# Fitting a helical minibinder to an AraC effector-binding domain

A site that mixes hydrocarbon surface with acidic side chains poses two problems at once: a partner must fit closely enough to displace water, yet compensate the charges it covers. Here such a site, on an AraC effector-binding domain-containing protein from Bacillales, was the target for a 64-residue helical minibinder. All structures, and all gains and losses described, were computed rather than measured.

Target sequence: MNKRINKVFQVVGKKNKGLYSNLASEVPINAQGFMSRIDEIKNHLGVEVSLFEPKKGEDHKEGHYYVGVLVKGKMDEVPAGMEYIEISGEFVSTRGSMTVVSDLYTSLQKWSKEHGYHPTQESYFIEMYHPVEEGEEVEIYIPINSCIDNVTSKESQLVT

Starting binder: MSREEFRERVAELLRILYANPMDDDALRELLDLIAENPDEIPPELIAAIRYIYRRRRELEEEER

Predicted complex (target, then binder):
């Protein structure tokens, strides 16, 4: 079900940078490597998460991403090679089976456009992965510009 | 290959792999298709392949 929500994500993860053309092969390996170390993270909530820098156009060839896990509370110290990340904001969100993930993205994007929600490329979009009895569900969060505060972009005070 | 042809073939390969993650021929074809079309990789494809790799590992651990 498509929705708009304000949310804070507290994550411990490993930051990566890679070519967008390589992410389909890179991300599965890096995610598996990270999850093999999850027991080193004492406050983890057992929810695997990925954060992706949106591709900003054809000339934007490389992006950052995190593979990680949700944690309870801010962490002062993290295992070697990991970092604590906190992302907050306004999002559009949906959840469903991994076997229809393409339809989930298409439906969310269409629904967002119809409701006047405008994705931002200035933050990460987020996937949370939920084991279920017969497979996995994905919960998708796409950051949006605030519907109330369309004038808070760096240049919006001068435009309004 | 046109963008529509790419999307249709990817969708078909994903349907095969969702039903049988251990189909090595289907996975190889999918990875070849991605390598040949580097500008057509949407975020949902990354998520789907991550899921398929995880399913394959789970099945391999069960059959060990």
């Amino acid at each position: 079900m498509n929705k708009r929500i304000n949310k804070v994500f507290q994550v411990v993860g490993k930051k990566n940078k890679g070519l967008y053309s390589n992410l389909a092969s890179e991300v599965p390996i890096n995610a598996q490597g990270f999850m093999s170390r999850i027991d080193e993270i004492k406050n983890h909530l057992g929810v695997e998460v990925s954060l992706f820098e949106p591709k900003k156009g054809e000339d934007h060839k490389e992006g950052h991403y995190y593979v990680g896990v949700l944690v309870k509370g801010k962490m002062d110290e993290v295992p070697a090679g990991m970092e604590y990340i906190e992302i907050s904001g306004e999002f559009v969100s949906t959840r469903g089976s991994m076997t229809v993930v393409s339809d989930l993205y298409t439906s969310l994007q269409k629904w967002s456009k119809e409701h006047g929600y405008h994705p931002t490329q200035e933050s990460y979009f987020i996937e949370m992965y939920h084991p279920v009895e017969e497979g996995e569900e994905v919960e998708i969060y796409i950051p949006i510009n605030s519907c109330i505060d369309n004038v808070t972009s760096k240049e919006s005070q001068l435009v309004t | 290959m046109s963008r529509e042809e790419f999307r249709e073939r990817v969708a078909e390969l994903l349907r095969i792999l969702y039903a049988n993650p251990m189909d090595d021929d289907a996975l190889r074809e999918l990875l070849d298709l991605i390598a040949e079309n580097p500008d057509e990789i949407p975020p949902e494809l990354i998520a789907a392949i991550r899921y398929i790799y995880r399913r394959r590992r789970e099945l391999e651990e069960e059959e060990r």

The binder's third helix supplied most of the starting interface. In each round, a script made substitutions in the parent, the best design up to that point.

## Round 1: A47W

Binder A47, in helix 3, only grazed target M98, V101 and E127. With tryptophan there, the design was far less likely to bind, by the model. No reliable pose emerged, suggesting that alanine's sparse contacts did not mean there was room for an indole.

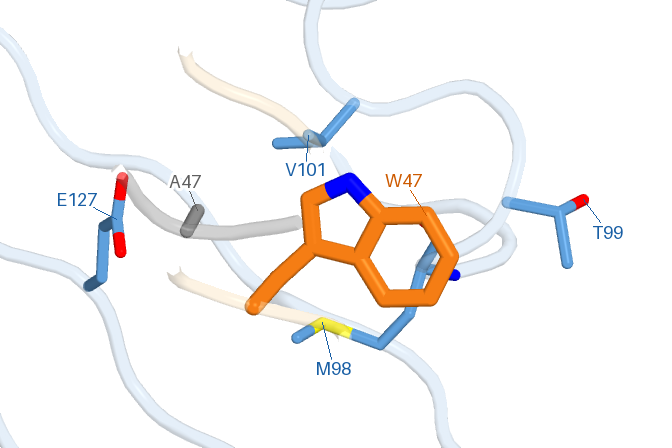
A47W near target M98, T99, V101 and E127, with the old side chain gray, the new one orange and target residues blue. The close-ups each come from a single predicted structure, whose polar contacts are dashed; a bond that most other predictions lack is treated as absent in the text.

## Round 2: Y53R

Arginine replaced binder Y53, which rested on target P28. The predicted likelihood of binding fell. Arginine still touched P28, but salt bridges from binder D39 to target K61 and binder R54 to target E48 disappeared. An aromatic face may suit the proline ring better than a flexible cation does.

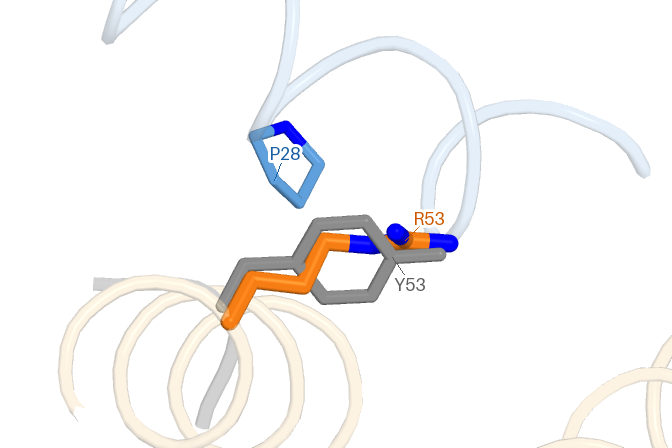
Y53R beside target P28.

## Round 3: Y18V, D39E and R54K

In helix 1, binder Y18 touched target T99 and hydrogen-bonded to the backbone of target M98. Binder D39, in a loop, and R54 paired with target K61 and E48, respectively. The model judged the triple variant less likely to bind. Valine kept T99 but lost the hydrogen bond, glutamate kept K61, and lysine switched to target E136. Preserving the charges had not preserved every pairing, though no single cause was isolated.

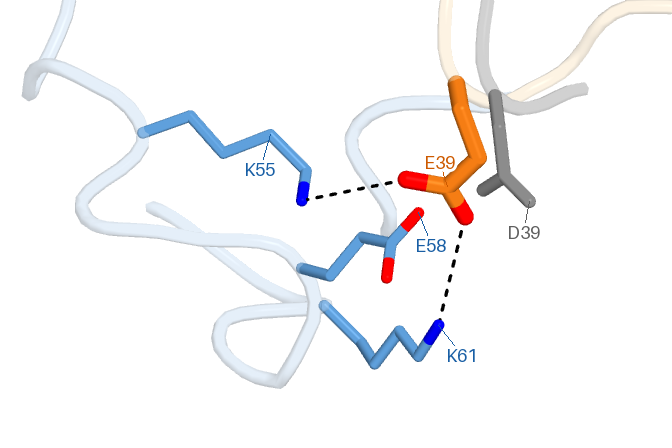
D39E with target K55, E58 and K61.

## Round 4: E44T, I46V and I49L

Along helix 3, binder E44 lay against target V101, S102 and Y105; binder I46 against target L23, A24, V27 and F52; and binder I49 against target A24. Binding became less likely in the model. Each new side chain kept the same partners, but binder P43 left target Y105 and F125, perhaps because the helix sat differently.

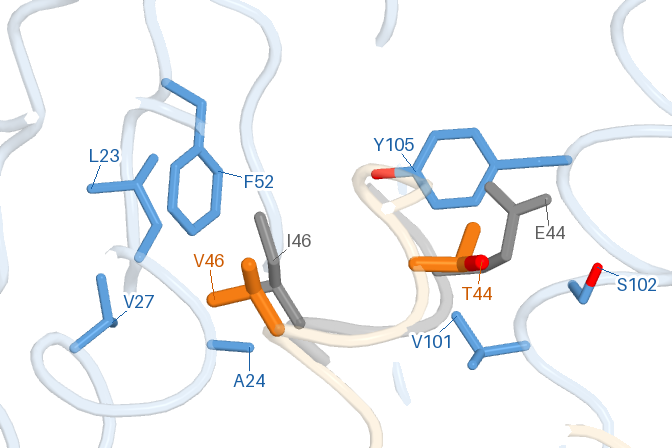
I46V and E44T among target L23, A24, V27, F52, V101, S102 and Y105.

## Round 5: E44D, A47E and R54E

Binder E44 adjoined target V101, S102 and Y105, while binder A47 lay near target E127 and binder R54 paired with target E48. The more acidic variant was predicted to be much less likely to bind and could not be placed with confidence. Repulsion from those two target glutamates was a plausible cause.

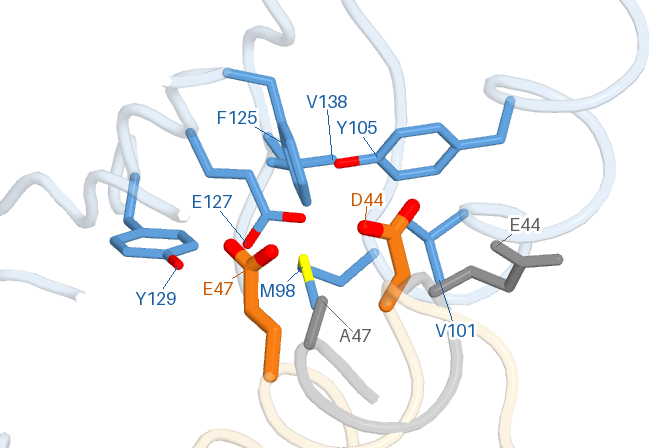
E44D and A47E laid onto the parent's pose, near target M98, V101, Y105, E127 and Y129.

## Round 6: I46L, A47V and R50K

Binder I46 occupied the patch around target V27, and binder A47 grazed target V101. Binder R50 bridged target E48 and E136 while leaning on target Y129. These conservative substitutions made binding far less likely, by the model, and left no dependable pose. Altered branching, added bulk or loss of the guanidinium could each have contributed.

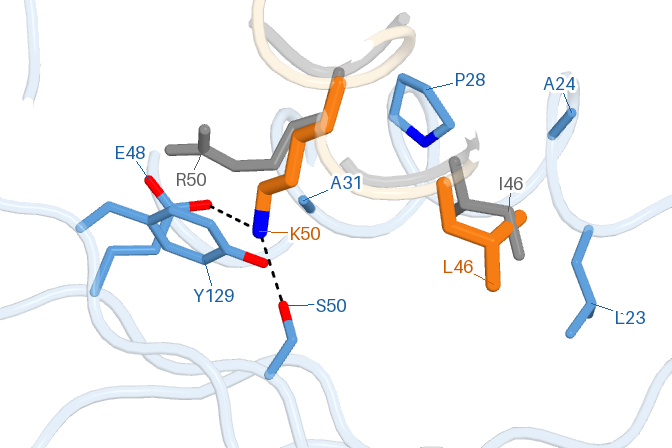
R50K and I46L with target L23, A24, P28, E48 and Y129.

## Round 7: Y18K

Lysine replaced binder Y18, the tyrosine against target M98 and T99. The computed likelihood of binding dropped sharply. Lysine hydrogen-bonded to the T99 backbone but no longer packed on that residue, and salt bridges from binder D39 and R50 to target K61 and E136 were lost. A polar contact apparently could not replace the packing.

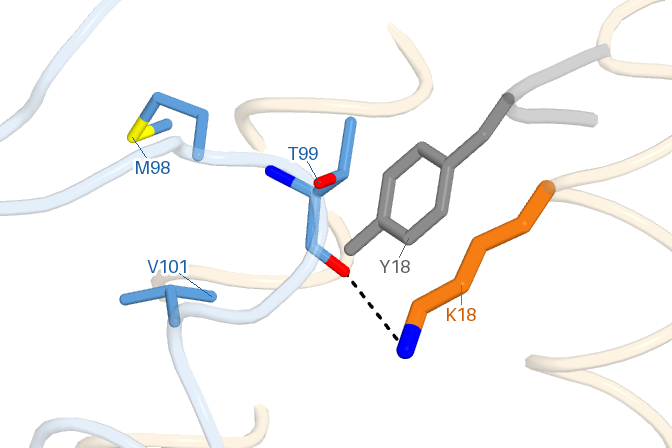
Y18K near target M98, T99 and V101.

## Round 8: Y18V, D39E and E44L

Binder Y18 met target M98 and T99, binder D39 paired with target K61, and binder E44 touched target V101, S102 and Y105. By the model, the variant was far less likely to bind. The pose shifted: leucine reached target I140 and E127, glutamate paired with target K55, and valine kept only T99. The new contacts may have reflected displacement more than improved fit.

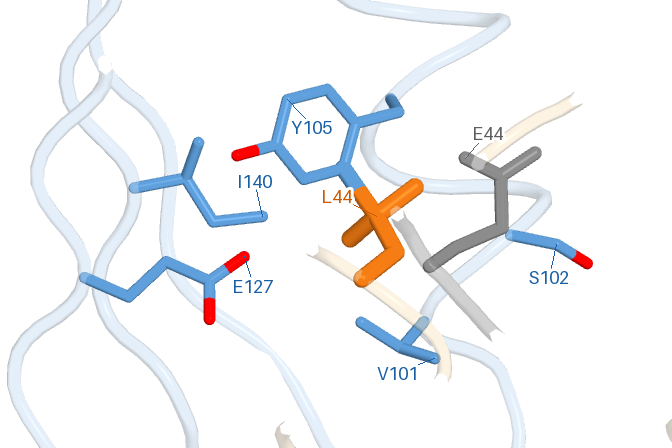
E44L with target V101, S102, Y105, E127 and I140.

## Round 9: E44V, A48I and Y51K

Binder E44 touched the target helix bearing V101, binder A48 grazed target M98 and V101, and binder Y51 lay on target M98 and E136. Replacing all three left binding much less likely in the model. No trustworthy pose was available to distinguish crowding from the loss of aromatic packing.

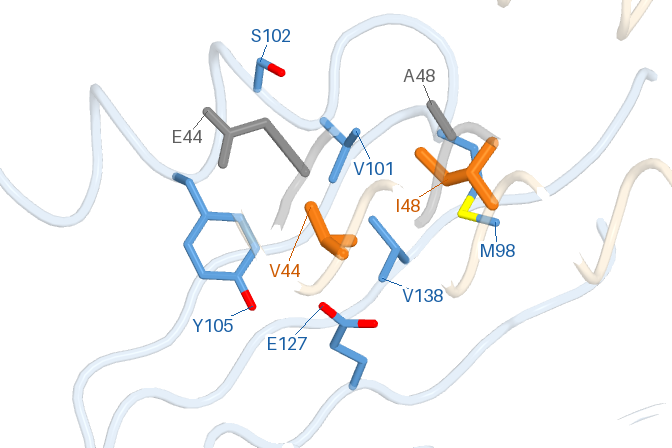
E44V and A48I near target M98, V101, S102 and Y105.

## Round 10: I34R, R50K and Y51H

Binder I34, in helix 2, touched target A24; binder R50 bridged target E48 and E136; and binder Y51 covered target M98 and E136. The model rated this variant far less likely to bind. Arginine retained A24, while histidine kept M98 and hydrogen-bonded to E136. Lysine gained a hydrogen bond to target S50 but bridged only E48, suggesting that an ammonium group could not span both acids as guanidinium had.

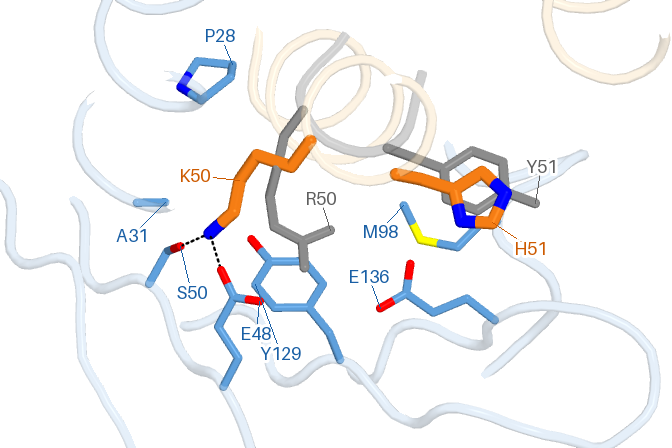
R50K and Y51H with target E48, S50, M98, Y129 and E136.

## Round 11: D39W, A48L and R54N

Binder D39 and R54 formed salt bridges with target K61 and E48, and binder A48 just reached target M98 and V101. This combination was less likely to bind, according to the model. Leucine packed against V101, but both bridges vanished, as did the hydrogen bond from binder Y18. The added packing probably did not repay the polar losses.

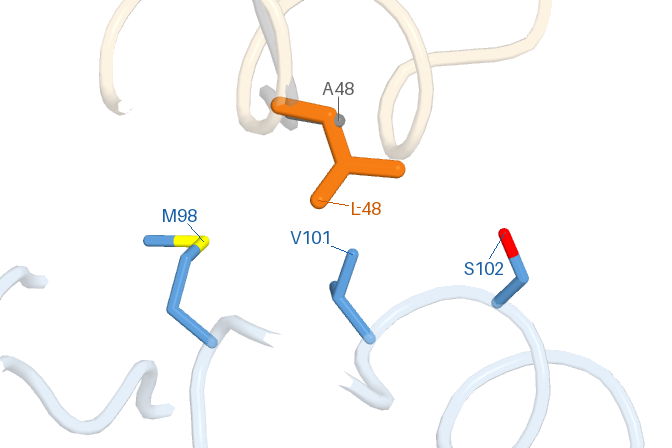
A48L beside target M98, V101 and S102.

## Round 12: I46V

The parent was still the starting design, with binder I46 against target L23, A24, V27 and F52. Valine made binding more likely, by the model, and was carried forward. It kept all four partners, although binder Y18 lost its hydrogen bond. The contacts did not explain the gain; a smaller β-branched residue may simply fit more easily. The loss in round 4 therefore probably involved the accompanying substitutions.

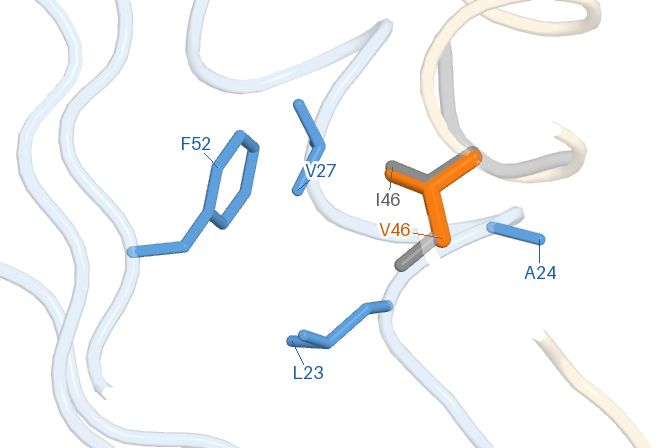
I46V against target L23, A24, V27 and F52.

## Round 13: P43L, I49V and R57L

Binder P43 touched target Y105 and F125, binder I49 touched target A24, and binder R57 hydrogen-bonded to target Q32. The modelled likelihood of binding rose, and all three substitutions entered the parent. Binder L43 lay against target F52 and F125, binder V49 reached target P28 as well as A24, and binder L57 kept nonpolar contact with Q32. Better hydrophobic packing was a reasonable explanation for the set as a whole.

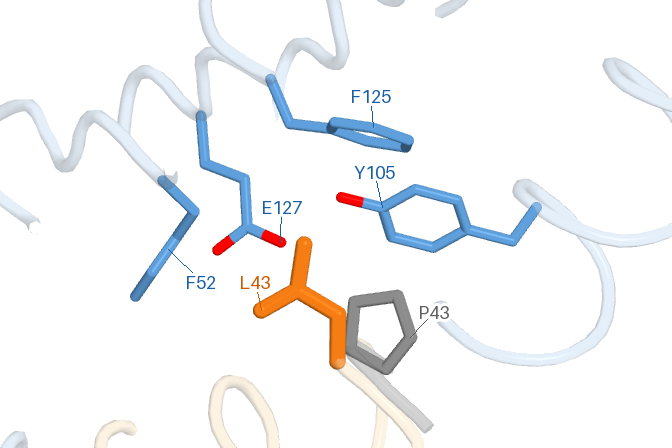
P43L among target F52, Y105, F125 and E127.

## Round 14: Y18I, I34V and L43V

Binder Y18 contacted target T99, binder I34 target A24, and binder L43 target F52 and F125. With all three shortened, the design was predicted to be less likely to bind. Isoleucine kept T99, but binder V34 only brushed target S21, and binder V43 exchanged F52 for target Y105. The valines may have lacked the necessary reach.

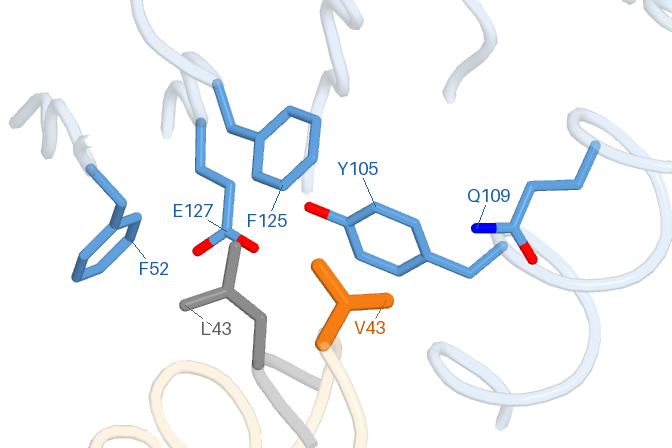
L43V with target F52, Y105 and F125.

## Round 15: V46L, Y51K and L57G

Binder V46 sat on target L23, A24 and V27; binder Y51 on target M98 and E136; and binder L57 on target Q32. Binding was far less likely in the model, which found no convincing pose. Leucine at 46 and lysine at 51 had each appeared in an earlier steep loss, though never alone, and glycine could have destabilized the helix.

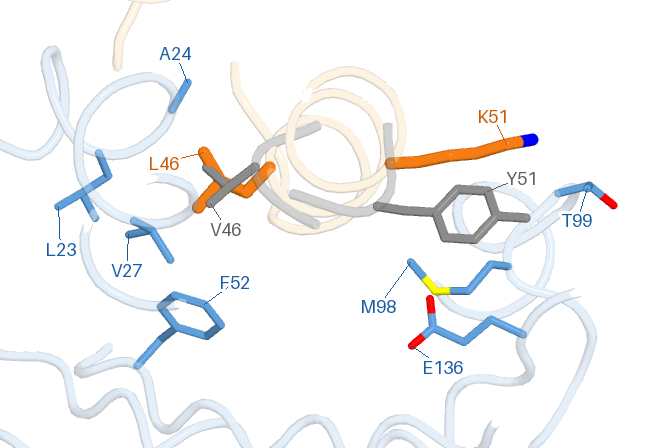
V46L and Y51K near target L23, A24, V27, M98 and E136.

## Round 16: E44R, R50M and L57K

Binder E44 adjoined target V101, S102 and Y105, binder R50 bridged target E48 and E136, and binder L57 touched target Q32. The model found the variant much less likely to bind. Arginine kept Y105 and hydrogen-bonded to target Q109, while lysine kept Q32. Methionine packed against target P28, M98 and Y129 but could form neither salt bridge, a likely part of the cost.

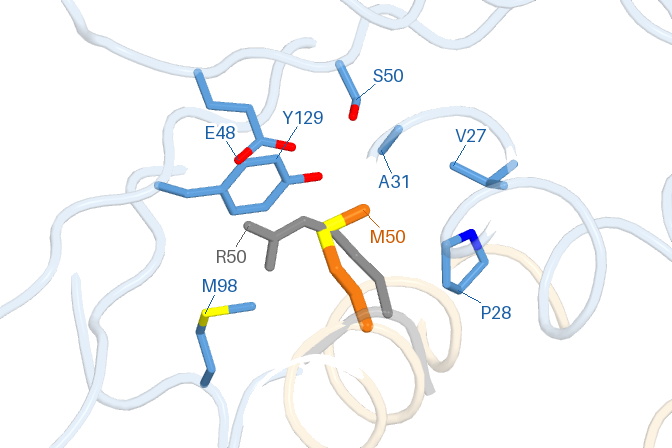
R50M with target P28, E48, M98 and Y129.

## Round 17: Y18F, E44T and R50E

Binder Y18 touched target T99, binder E44 lay by target S102, and binder R50 held target E48 and E136. The predicted chance of binding fell steeply. Phenylalanine and threonine preserved their predecessors' contacts, whereas the new glutamate faced the like charge of E48. Repulsion probably contributed, despite a new bridge from binder R54 to E136.

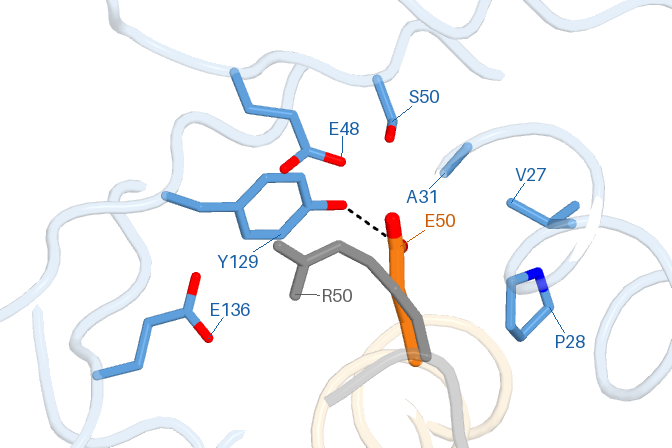
R50E near target P28, A31, E48, Y129 and E136.

## Round 18: P42T, E44D and L59I

Binder P42, in the loop before helix 3, and L59 had no persistent target contacts; binder E44 touched target V101, S102 and Y105. This variant was more likely to bind, by the model, and was retained. Threonine reached target T160, aspartate added a hydrogen bond to S102, and binder I41 met target S21, while the new isoleucine stayed clear of the target. The gain plausibly arose around the start of the helix, although no substitution was tested alone.

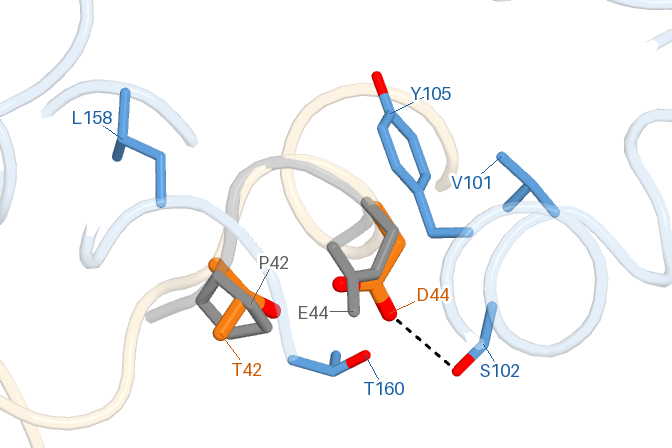
E44D and P42T with target V101, S102, Y105, L158 and T160.

## What the target favored

The best design came from round 18 and carried P42T, P43L, E44D, I46V, I49V, R57L and L59I. By the model, it was far more likely to bind than the starting binder, and its interface was predicted with confidence.

Final binder: MSREEFRERVAELLRILYANPMDDDALRELLDLIAENPDEITLDLVAAVRYIYRRRLEIEEEER

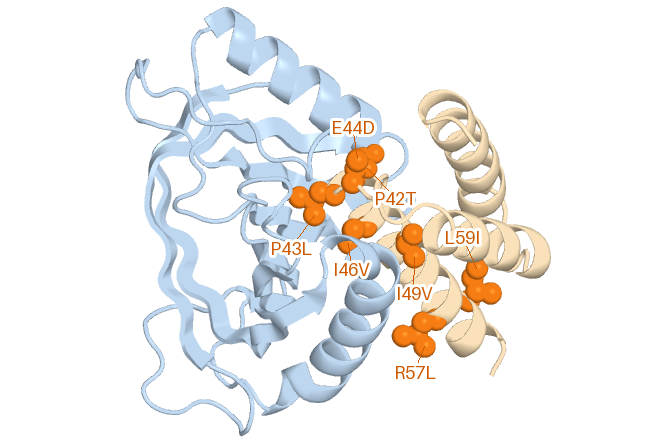
The final complex, with the target pale blue, the binder pale orange and side chains that differ from the start as orange spheres.

The predictions favored closely sized nonpolar side chains along binder helix 3. Valine at 46, the only improvement isolated, fitted target L23, A24, V27 and F52. Leucine at 43 met target F52, Y105 and F125 and formed a backbone hydrogen bond with target L158. Binder V49 and Y53 covered target P28, binder Y51 covered target M98, and binder L57 lay on target Q32. From the other helices, binder Y18 and I34 added packing on target T99 and A24.

Among polar groups, the predictions favored arginine at binder position 50 between target E48 and E136, supported by binder R54, with binder D44 hydrogen-bonded to target S102. They disfavored tryptophan at binder position 47, lysine at 18 and arginine at 53. Combined substitutions argued, less directly, against any enlargement of binder A47, leucine at 46, or replacement of binder R50, Y51 or R54.